# Designing a minibinder against a halobacterial PilT domain protein

How can two helices hold on to a surface made mostly of loops? This site on the target, a PilT domain protein from Halobacteria, mixes nonpolar proline and phenylalanine rings with backbone polar groups and charged side chains. A binder has to cover the nonpolar parts while leaving the polar groups with partners or access to water.

Target sequence: MSRPLPLFVDTGGLYAAFDEDDVNHDTANAVFDGMEEGEYGPVFTSRYVLSEFATLMLYQIGHTAAIEALSTVRQSKTFNILPVGKQTFNAACDEFERFDDQQISFVDQTSAVLAREHEIEHLFAFDSDFRTMGFERVPVDREA

Starting minibinder, 71 residues: LTPYDREQNQLIADYMARMRPLAARLERAGGGERERILRAMRRELDRVQRLLVAARERDKRERARRRRRGQ

The two are predicted to dock like this:
Amino acid sequence: MSRPLPLFVDTGGLYAAFDEDDVNHDTANAVFDGMEEGEYGPVFTSRYVLSEFATLMLYQIGHTAAIEALSTVRQSKTFNILPVGKQTFNAACDEFERFDDQQISFVDQTSAVLAREHEIEHLFAFDSDFRTMGFERVPVDREA
Amino acid sequence: LTPYDREQNQLIADYMARMRPLAARLERAGGGERERILRAMRRELDRVQRLLVAARERDKRERARRRRRGQ
């Protein structure tokens, strides 16, 4: 589906693209190729997602890989890295308290709040929590 | 929020305002009208991408200039 609507990239999407052993690696690379070719609208992530991503890369693969992966995302013309401001942070705290019967991470709550603030309906993610929070996951939920 | 963050937010908002009516029309369009709408959406994407890149590059230069002044 070639609709240039904005895409928000979650930690899971980033991680899968940079870990060759991830079960979703090939799927994530196809999404990355689509981003570079303009299949999606403008592509966003957040400083909180990048923080989580760098930490995950460090523990799962190693420091050199984490440096290279973070540098790749930060230097990409494709990724627009959004701030998490005070209003976004406070709203994420409220959502974190409200979803008390599910293990949705704080970073995922900040991603959901931020995406809603920017009217972004599509997330590059594999975690079903984003569908629960009302988003369409790319590519998992697409009815291409 | 920095001036850059506000510009980023405004560029996203402007893009969405242009795209939502096109997306709504696309769902009802067929034939030649569908193709024309898709081309218009692509032009808007190319435009916002150039503006976002330009905004980011201005921010990088401003931050580098401030570092040289010892801030």
């Amino acid at each position: 589906m070639s609709r240039p609507l904005p895409l928000f990239v979650d930690t899971g999407g980033l991680y899968a693209a940079f870990d060759e052993d991830d079960v979703n690696h090939d799927t994530a690379n196809a999404v990355f190729d689509g981003m570079e070719e303009g299949e999606y609208g403008p592509v966003f992530t957040s400083r909180y997602v990048l923080s989580e991503f760098a930490t995950l890369m460090l523990y799962q693969i190693g420091h050199t890989a984490a440096i290279e992966a973070l540098s790749t995302v930060r230097q990409s013309k494709t990724f627009n890295i959004l701030p998490v401001g005070k209003q976004t942070f406070n709203a994420a705290c409220d959502e974190f308290e409200r979803f008390d019967d599910q293990q949705i991470s704080f970073v995922d709550q900040t991603s959901a709040v931020l995406a809603r603030e920017h009217e972004i309906e599509h997330l590059f993610a594999f975690d079903s929590d984003f569908r629960t929070m009302g988003f369409e996951r790319v590519p998992v939920d697409r009815e291409a | 929020l920095t001036p850059y963050d506000r510009e980023q937010n405004q560029l996203i908002a402007d893009y969405m305002a242009r795209m939502r009516p096109l997306a709504a029309r696309l769902e009802r369009a067929g034939g030649g009208e569908r193709e024309r709408i898709l081309r218009a959406m692509r032009r808007e994407l190319d435009r916002v991408q150039r503006l976002l890149v330009a905004a980011r590059e201005r921010d990088k230069r401003e931050r580098a200039r401030r570092r040289r002044r010892g801030q």

All structures and effects on binding described here come from computation, and none has been measured. Each step makes one or more substitutions in the parent sequence, meaning the best binder up to that point.

Step 1. Binder V53, in helix 2, only grazes target K77. What does the much larger side chain of V53W do? Prediction: The ranking hardly moves, and the parent sequence is kept. W53 rests against target K77, but fuller contact with a flexible lysine seems to be worth little.

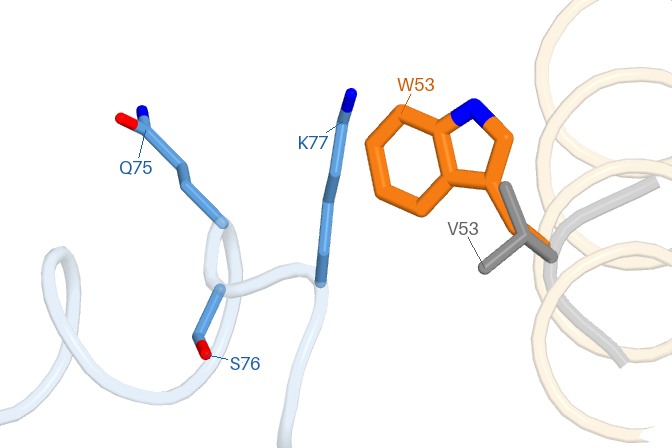
V53W beside target Q75, S76 and K77, with the old side chain in gray, the new one in orange and target residues in blue. Only one of the repeated predictions is pictured each time, with dashes for its possible hydrogen bonds; the text follows the consensus of the predictions, so the two can differ.

Step 2. Binder D5, in helix 1, forms a salt bridge with target R47 and lies against P83. How does the nonpolar substitution D5L fare? Prediction: It ranks worse and is dropped. Leucine still meets target P83 but cannot pair with R47, and binder Q8 loses its hydrogen bond to the backbone of target I81. Both polar losses may contribute.

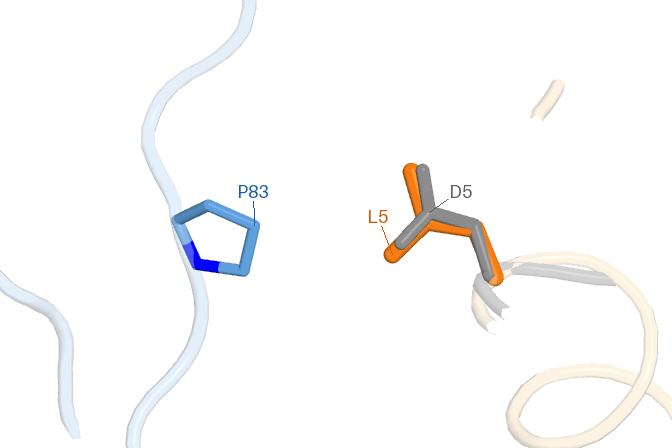
D5L beside target P83, with the old binder laid onto the new pose.

Step 3. Binder L1, in the opening loop, touches target P83, as does binder D5 while pairing with target R47. In helix 1, M16 contacts target P6 and E119. What follows from L1I, D5W and M16Q together? Prediction: Predicted affinity is far lower, so the parent sequence stands. No reliable bound arrangement emerges, leaving no contacts from which to apportion blame.

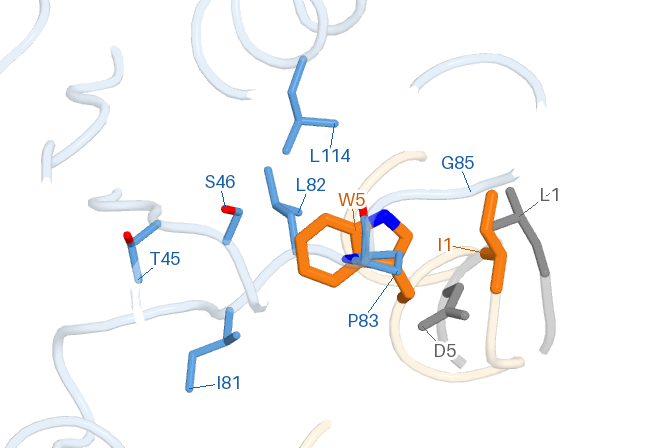
D5W and L1I laid onto the parent's pose, near target residues including I81, L82, P83 and G85.

Step 4. Binder A23, in helix 1, has no lasting contact with the target. What happens when A23D puts a negative charge there? Prediction: The variant ranks better and becomes the parent sequence. D23 forms a salt bridge with target R3. Pairing a carboxylate with this arginine apparently outweighs the packing lost by binder Y15, V48 and L52.

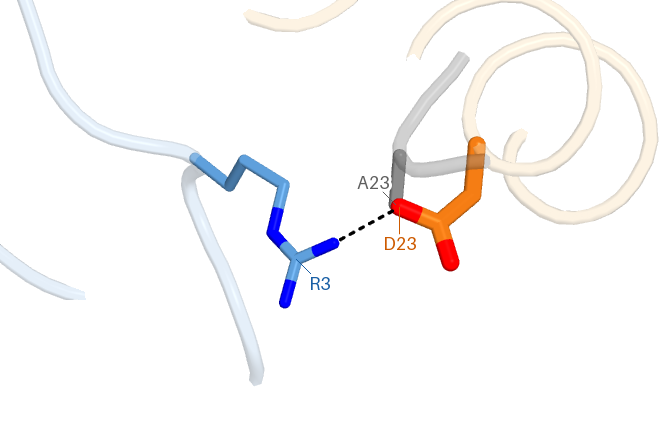
A23D beside target R3.

Step 5. In helix 1, binder Q8 hydrogen-bonds to the backbone of target I81 and touches L82, while binder Y15 bonds to the backbone of target P4 and touches P42. In helix 2, L45 covers target P4, G41 and P42. How do Q8Y, Y15F and L45G fare together? Prediction: Predicted affinity is far higher, and all three are carried forward. Y8 hydrogen-bonds to target N80 and lies against P83, F15 contacts target P6 and P42, and G45 just brushes target P42. Binder D23 and M41 now reach target L5, although binder D5 loses its salt bridge. Removing the leucine may let the target's N-terminal loop settle differently, but this step alone cannot divide the credit.

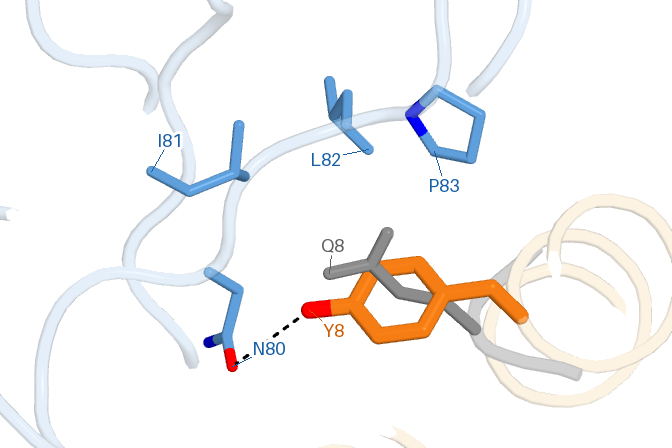
Q8Y beside target N80, I81, L82 and P83.

Step 6. Binder R20, in helix 1, pairs with target E119. In helix 2, V53 now rests on target K77, and binder R56 hydrogen-bonds to the backbone of target S76 and F79. What comes of R20H, V53W and R56W? Prediction: This combination ranks far worse and is discarded. The binder shifts, H20 makes a hydrogen bond to target E119 in place of the salt bridge, W53 stays on target K77, and W56 finds no stable partner. Since V53W was neutral earlier, the lost arginines are the likelier cause.

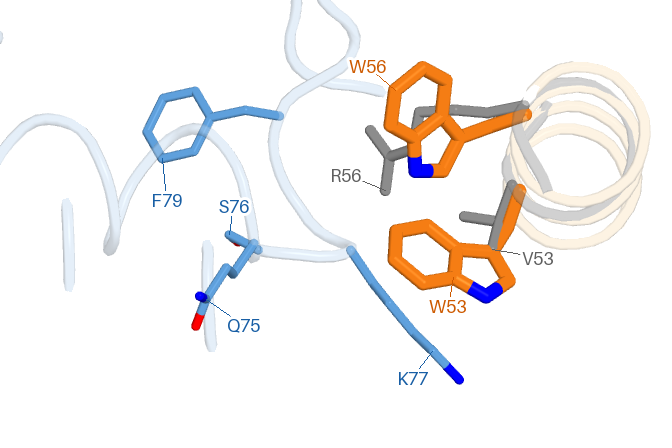
R56W and V53W near target Q75, S76, K77 and F79.

Step 7. Binder Y8 engages target N80 and P83, binder D23 engages target R3 and L5, and binder G45 scarcely meets target P42. What if Y8Q, D23A and G45L restore the starting residues? Prediction: Predicted affinity falls sharply, and the parent sequence stays. Q8 and A23 make only glancing contacts, while L45 again covers target P4, G41 and P42. Binder M41 loses target L5, and binder Q49 loses hydrogen bonds to target K77 and N80. The leucine may make its own contacts at its neighbors' expense, though any of the three could be responsible.

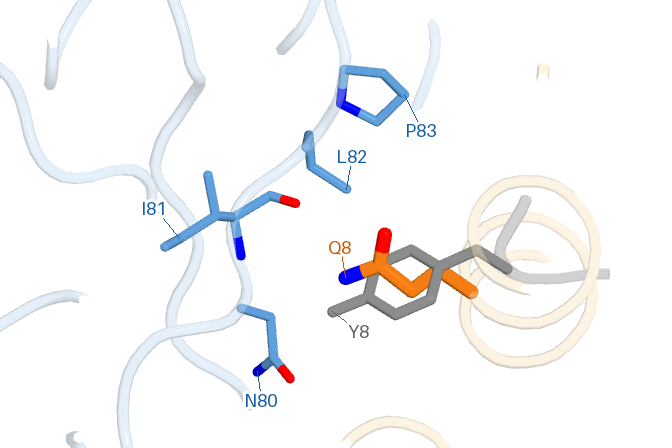
Y8Q near target N80, I81, L82 and P83.

Step 8. Binder F15 sits against target P6 and P42. How does the larger ring system of F15W compare? Prediction: It ranks worse, so phenylalanine remains. W15 keeps both prolines and adds target F44, but binder D23 and M41 come off target L5, and binder Y8 comes off target P83. Making room for the indole probably disturbs the fit elsewhere.

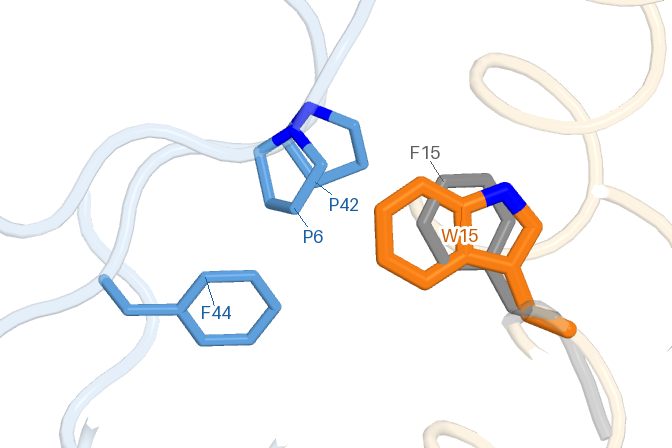
F15W among target P6, P42 and F44.

Step 9. Binder L52, in helix 2, lies against target F44 and N80. What does making it aromatic with L52F do? Prediction: Predicted affinity is lower, and leucine is retained. F52 has the same partners, and binder D5 regains target R47, but binder Y8 loses target P83 and binder V48 loses target P42. A rigid ring may suit this space less well than a branched chain.

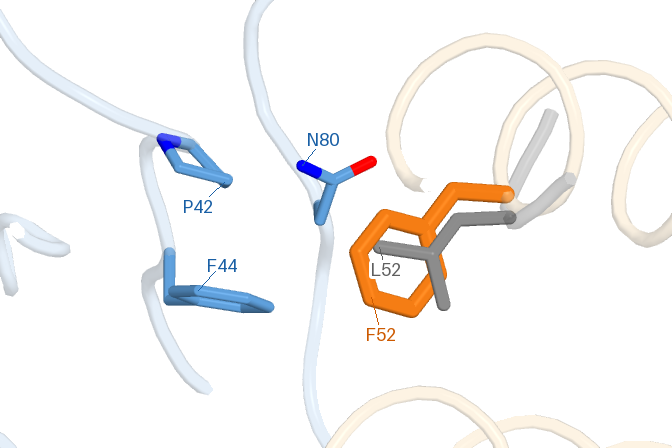
L52F near target P42, F44 and N80.

Step 10. Binder L1 now skims target P83, V84 and G85, and binder D5 touches target P83. In helix 1, I12 sits against target F44 and H118. Where do L1W, D5G and I12N lead? Prediction: The design ranks far worse and is set aside. It has no dependable placement on the target, so contacts cannot explain the result. Asparagine may be too polar for the aromatic patch, and glycine may loosen the start of the helix.

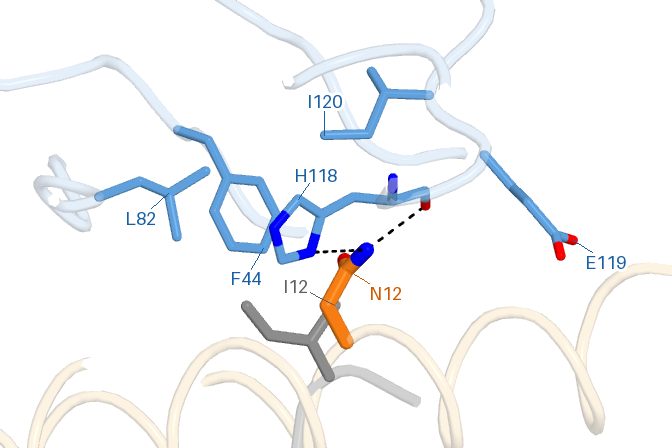
I12N near target F44, L82, H118, E119 and I120.

Step 11. Binder V53 leans on target K77. What happens when V53G removes its side chain? Prediction: Predicted affinity is essentially unchanged, and the parent sequence is kept. G53 makes no sustained contact, and binder R56 trades its backbone hydrogen bonds for one to target N80. With both tryptophan and glycine tolerated, position 53 appears to contribute little.

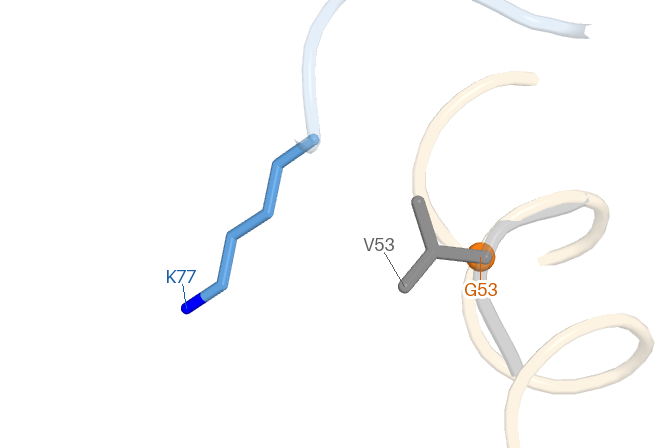
V53G beside target K77.

Step 12. Binder Y8 hydrogen-bonds to target N80 and touches P83, whereas binder D46 and G70, in helix 2, have no regular target partners. What is the effect of Y8F, D46E and G70R? Prediction: The variant ranks about level with the parent sequence and is not adopted. F8 lies along target N80, I81, L82 and P83, while binder E46 and R70 remain unengaged. Ring packing seems able to stand in for the hydroxyl's hydrogen bond.

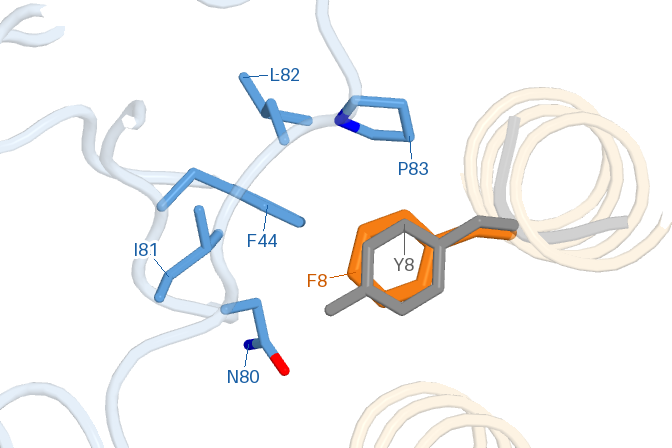
Y8F near target F44, N80, I81, L82 and P83.

Step 13. Binder D5 touches target P83, binder R34 in helix 2 grazes target M1, and binder L52 meets target F44 and N80. How do D5E, R34A and L52Y turn out? Prediction: Much lower predicted affinity rules this set out. E5 forms a salt bridge with target R47, as does binder E27 with target R3, while A34 has no partner. Y52 keeps the leucine's neighbors, but binder Y8 loses target P83, as in step 9. That echo casts suspicion on the ring at position 52, without isolating it.

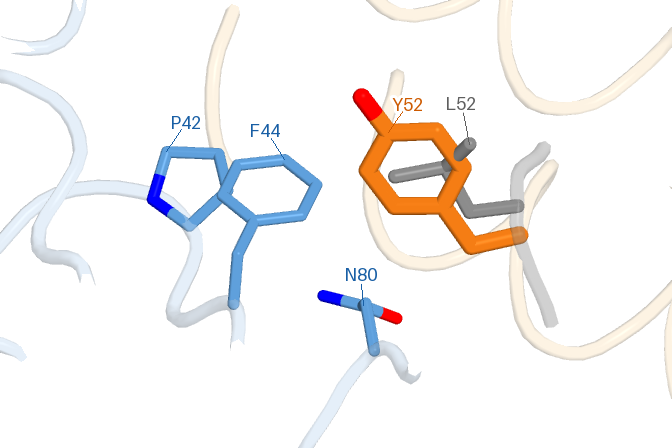
L52Y near target P42, F44 and N80.

Step 14. Binder Y8 contacts target N80 and P83, binder F15 contacts target P6 and P42, and binder G45 lies at the edge of that last proline. What about Y8Q, F15Y and G45F? Prediction: The result ranks worse, leaving the parent sequence in place. Q8 and Y15 recover their hydrogen bonds to the target backbone, and F45 spreads over target P4, G38, G41 and P42. However, binder D23 and M41 lose target L5. Like leucine, phenylalanine at 45 may alter how that loop sits.

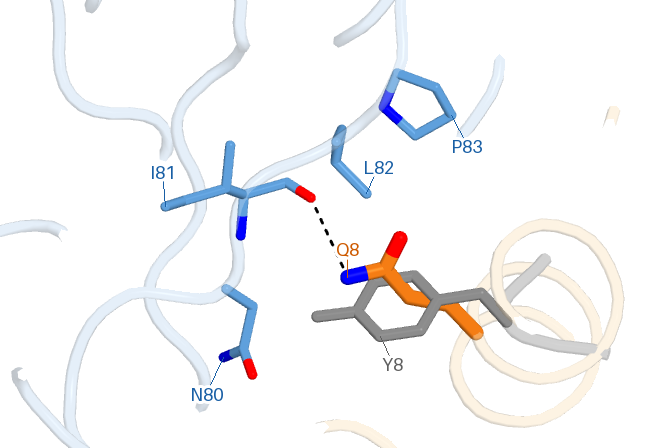
Y8Q alongside target N80, I81, L82 and P83.

Step 15. Binder E35, early in helix 2, makes only faint contact with target M1. What does E35P do? Prediction: There is no appreciable change in rank, and glutamate stays. P35 does not engage the target. Proline often disrupts helices, but is probably tolerated here because it lies near the beginning of one.

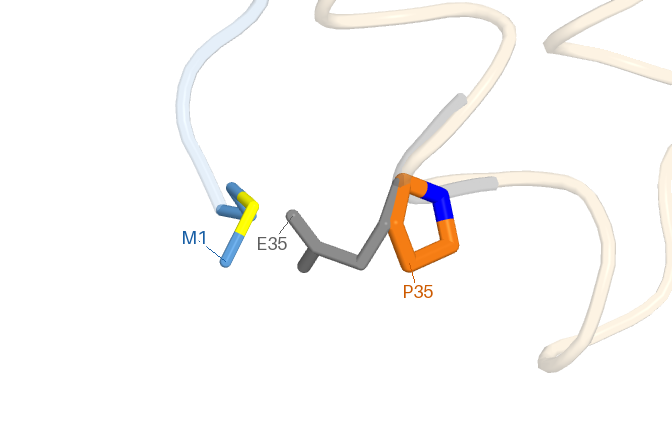
E35P near target M1.

Step 16. Binder I12 rests on target F44 and H118. How does shortening it by one carbon, with I12V, affect the design? Prediction: Predicted affinity holds about steady, and the parent sequence is unchanged. V12 keeps both partners, and binder N9 picks up target P83. The smaller branched, nonpolar side chain appears sufficient.

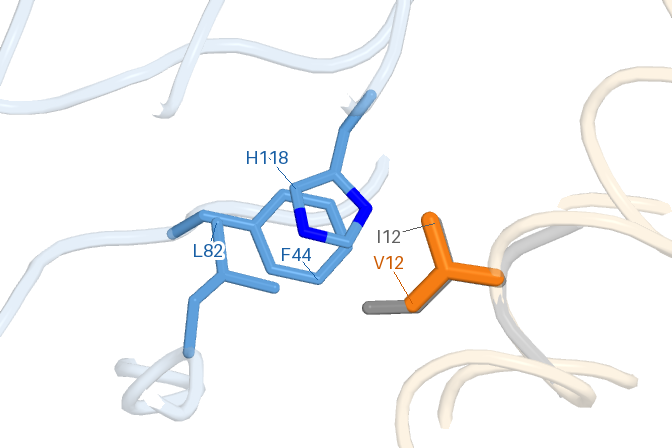
I12V beside target F44, L82 and H118.

Step 17. Binder I12 covers target F44 and H118, binder R34 brushes target M1, and binder R56 holds the backbone of target S76 and F79. What results from I12D, R34I and R56D? Prediction: The variant ranks far worse and is rejected. No trustworthy complex is obtained, so any explanation rests on chemistry alone. Aspartate at 12 would bury a charge against rings, and at 56 it could not donate hydrogen bonds to backbone carbonyls.

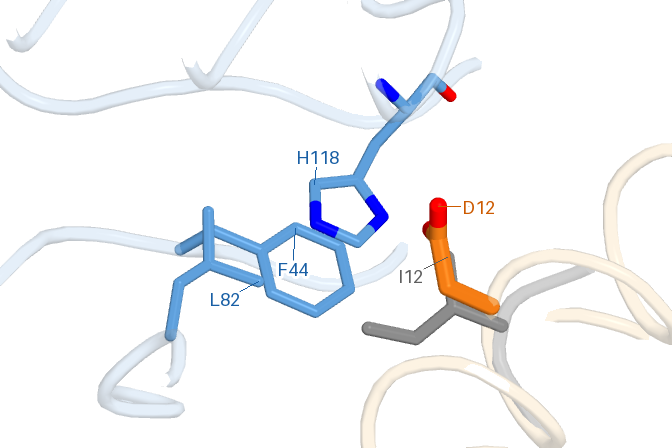
I12D laid onto the parent's pose, beside target F44, L82 and H118.

Step 18. Binder Y8 bonds to target N80, binder D23 pairs with target R3, and binder R34 hardly reaches target M1. How do Y8Q, D23A and R34K compare with the parent sequence? Prediction: The two rank about the same, so the parent sequence remains. Q8 bonds to the backbone of target I81, binder A23 and K34 are unengaged, and binder L1 and D5 regain target P83 and R47, perhaps in compensation. The far worse variant of step 7 also had Y8Q and D23A, but with G45L in place of R34K. Unless that conservative lysine matters unexpectedly, the difference points to glycine at 45.

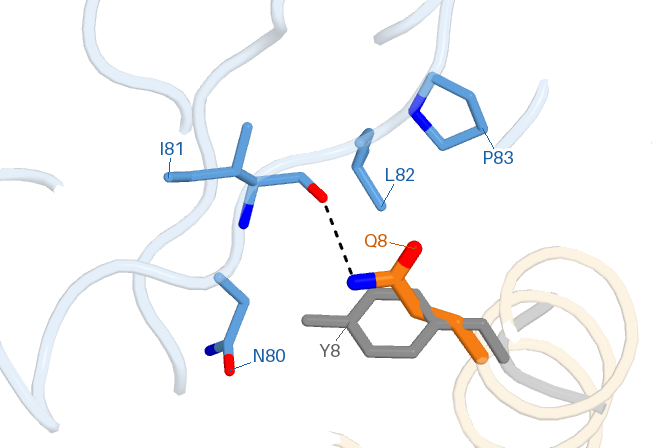
Y8Q with target N80, I81, L82 and P83.

The best design overall comes from step 5. It carries Q8Y, Y15F, A23D and L45G, ranks far better than the start, and has a confidently predicted interface.

Final sequence: LTPYDREYNQLIADFMARMRPLDARLERAGGGERERILRAMRREGDRVQRLLVAARERDKRERARRRRRGQ

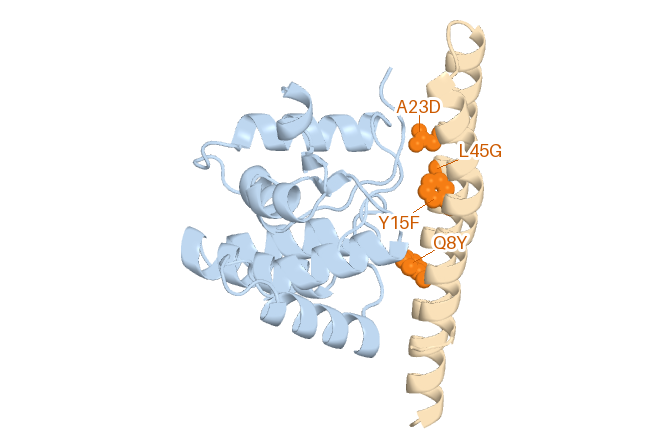
The whole final complex, with the target in pale blue, the binder in pale orange and side chains that differ from the start as orange spheres.

What does this target want from a binder? The predictions favor a nonpolar center of modest size: isoleucine or valine at binder position 12 against target F44 and H118, phenylalanine at 15 against target P6 and P42, and leucine at 52 against target F44 and N80. They also favor glycine at 45, opposite target P42, although that evidence comes from comparing combined substitutions.

Around this center, the favored design has binder R20 paired with target E119, and binder Q49 and R56 donating hydrogen bonds to the target loop from S76 to N80. Aspartate at 23, facing target R3, helps when introduced alone but seems dispensable in some combinations, and aspartate ranks above leucine at 5. Binder position 8 accepts tyrosine, phenylalanine or glutamine in suitable company, while 35 and 53 tolerate the substitutions tried.

The predictions argue against tryptophan at binder position 15, aromatic rings at 52 and bulky residues at 45. Less directly, they discourage polar side chains at 12 and the loss of R56. At this site, a side chain that gains contacts of its own can still lower predicted affinity, probably by unsettling its neighbors.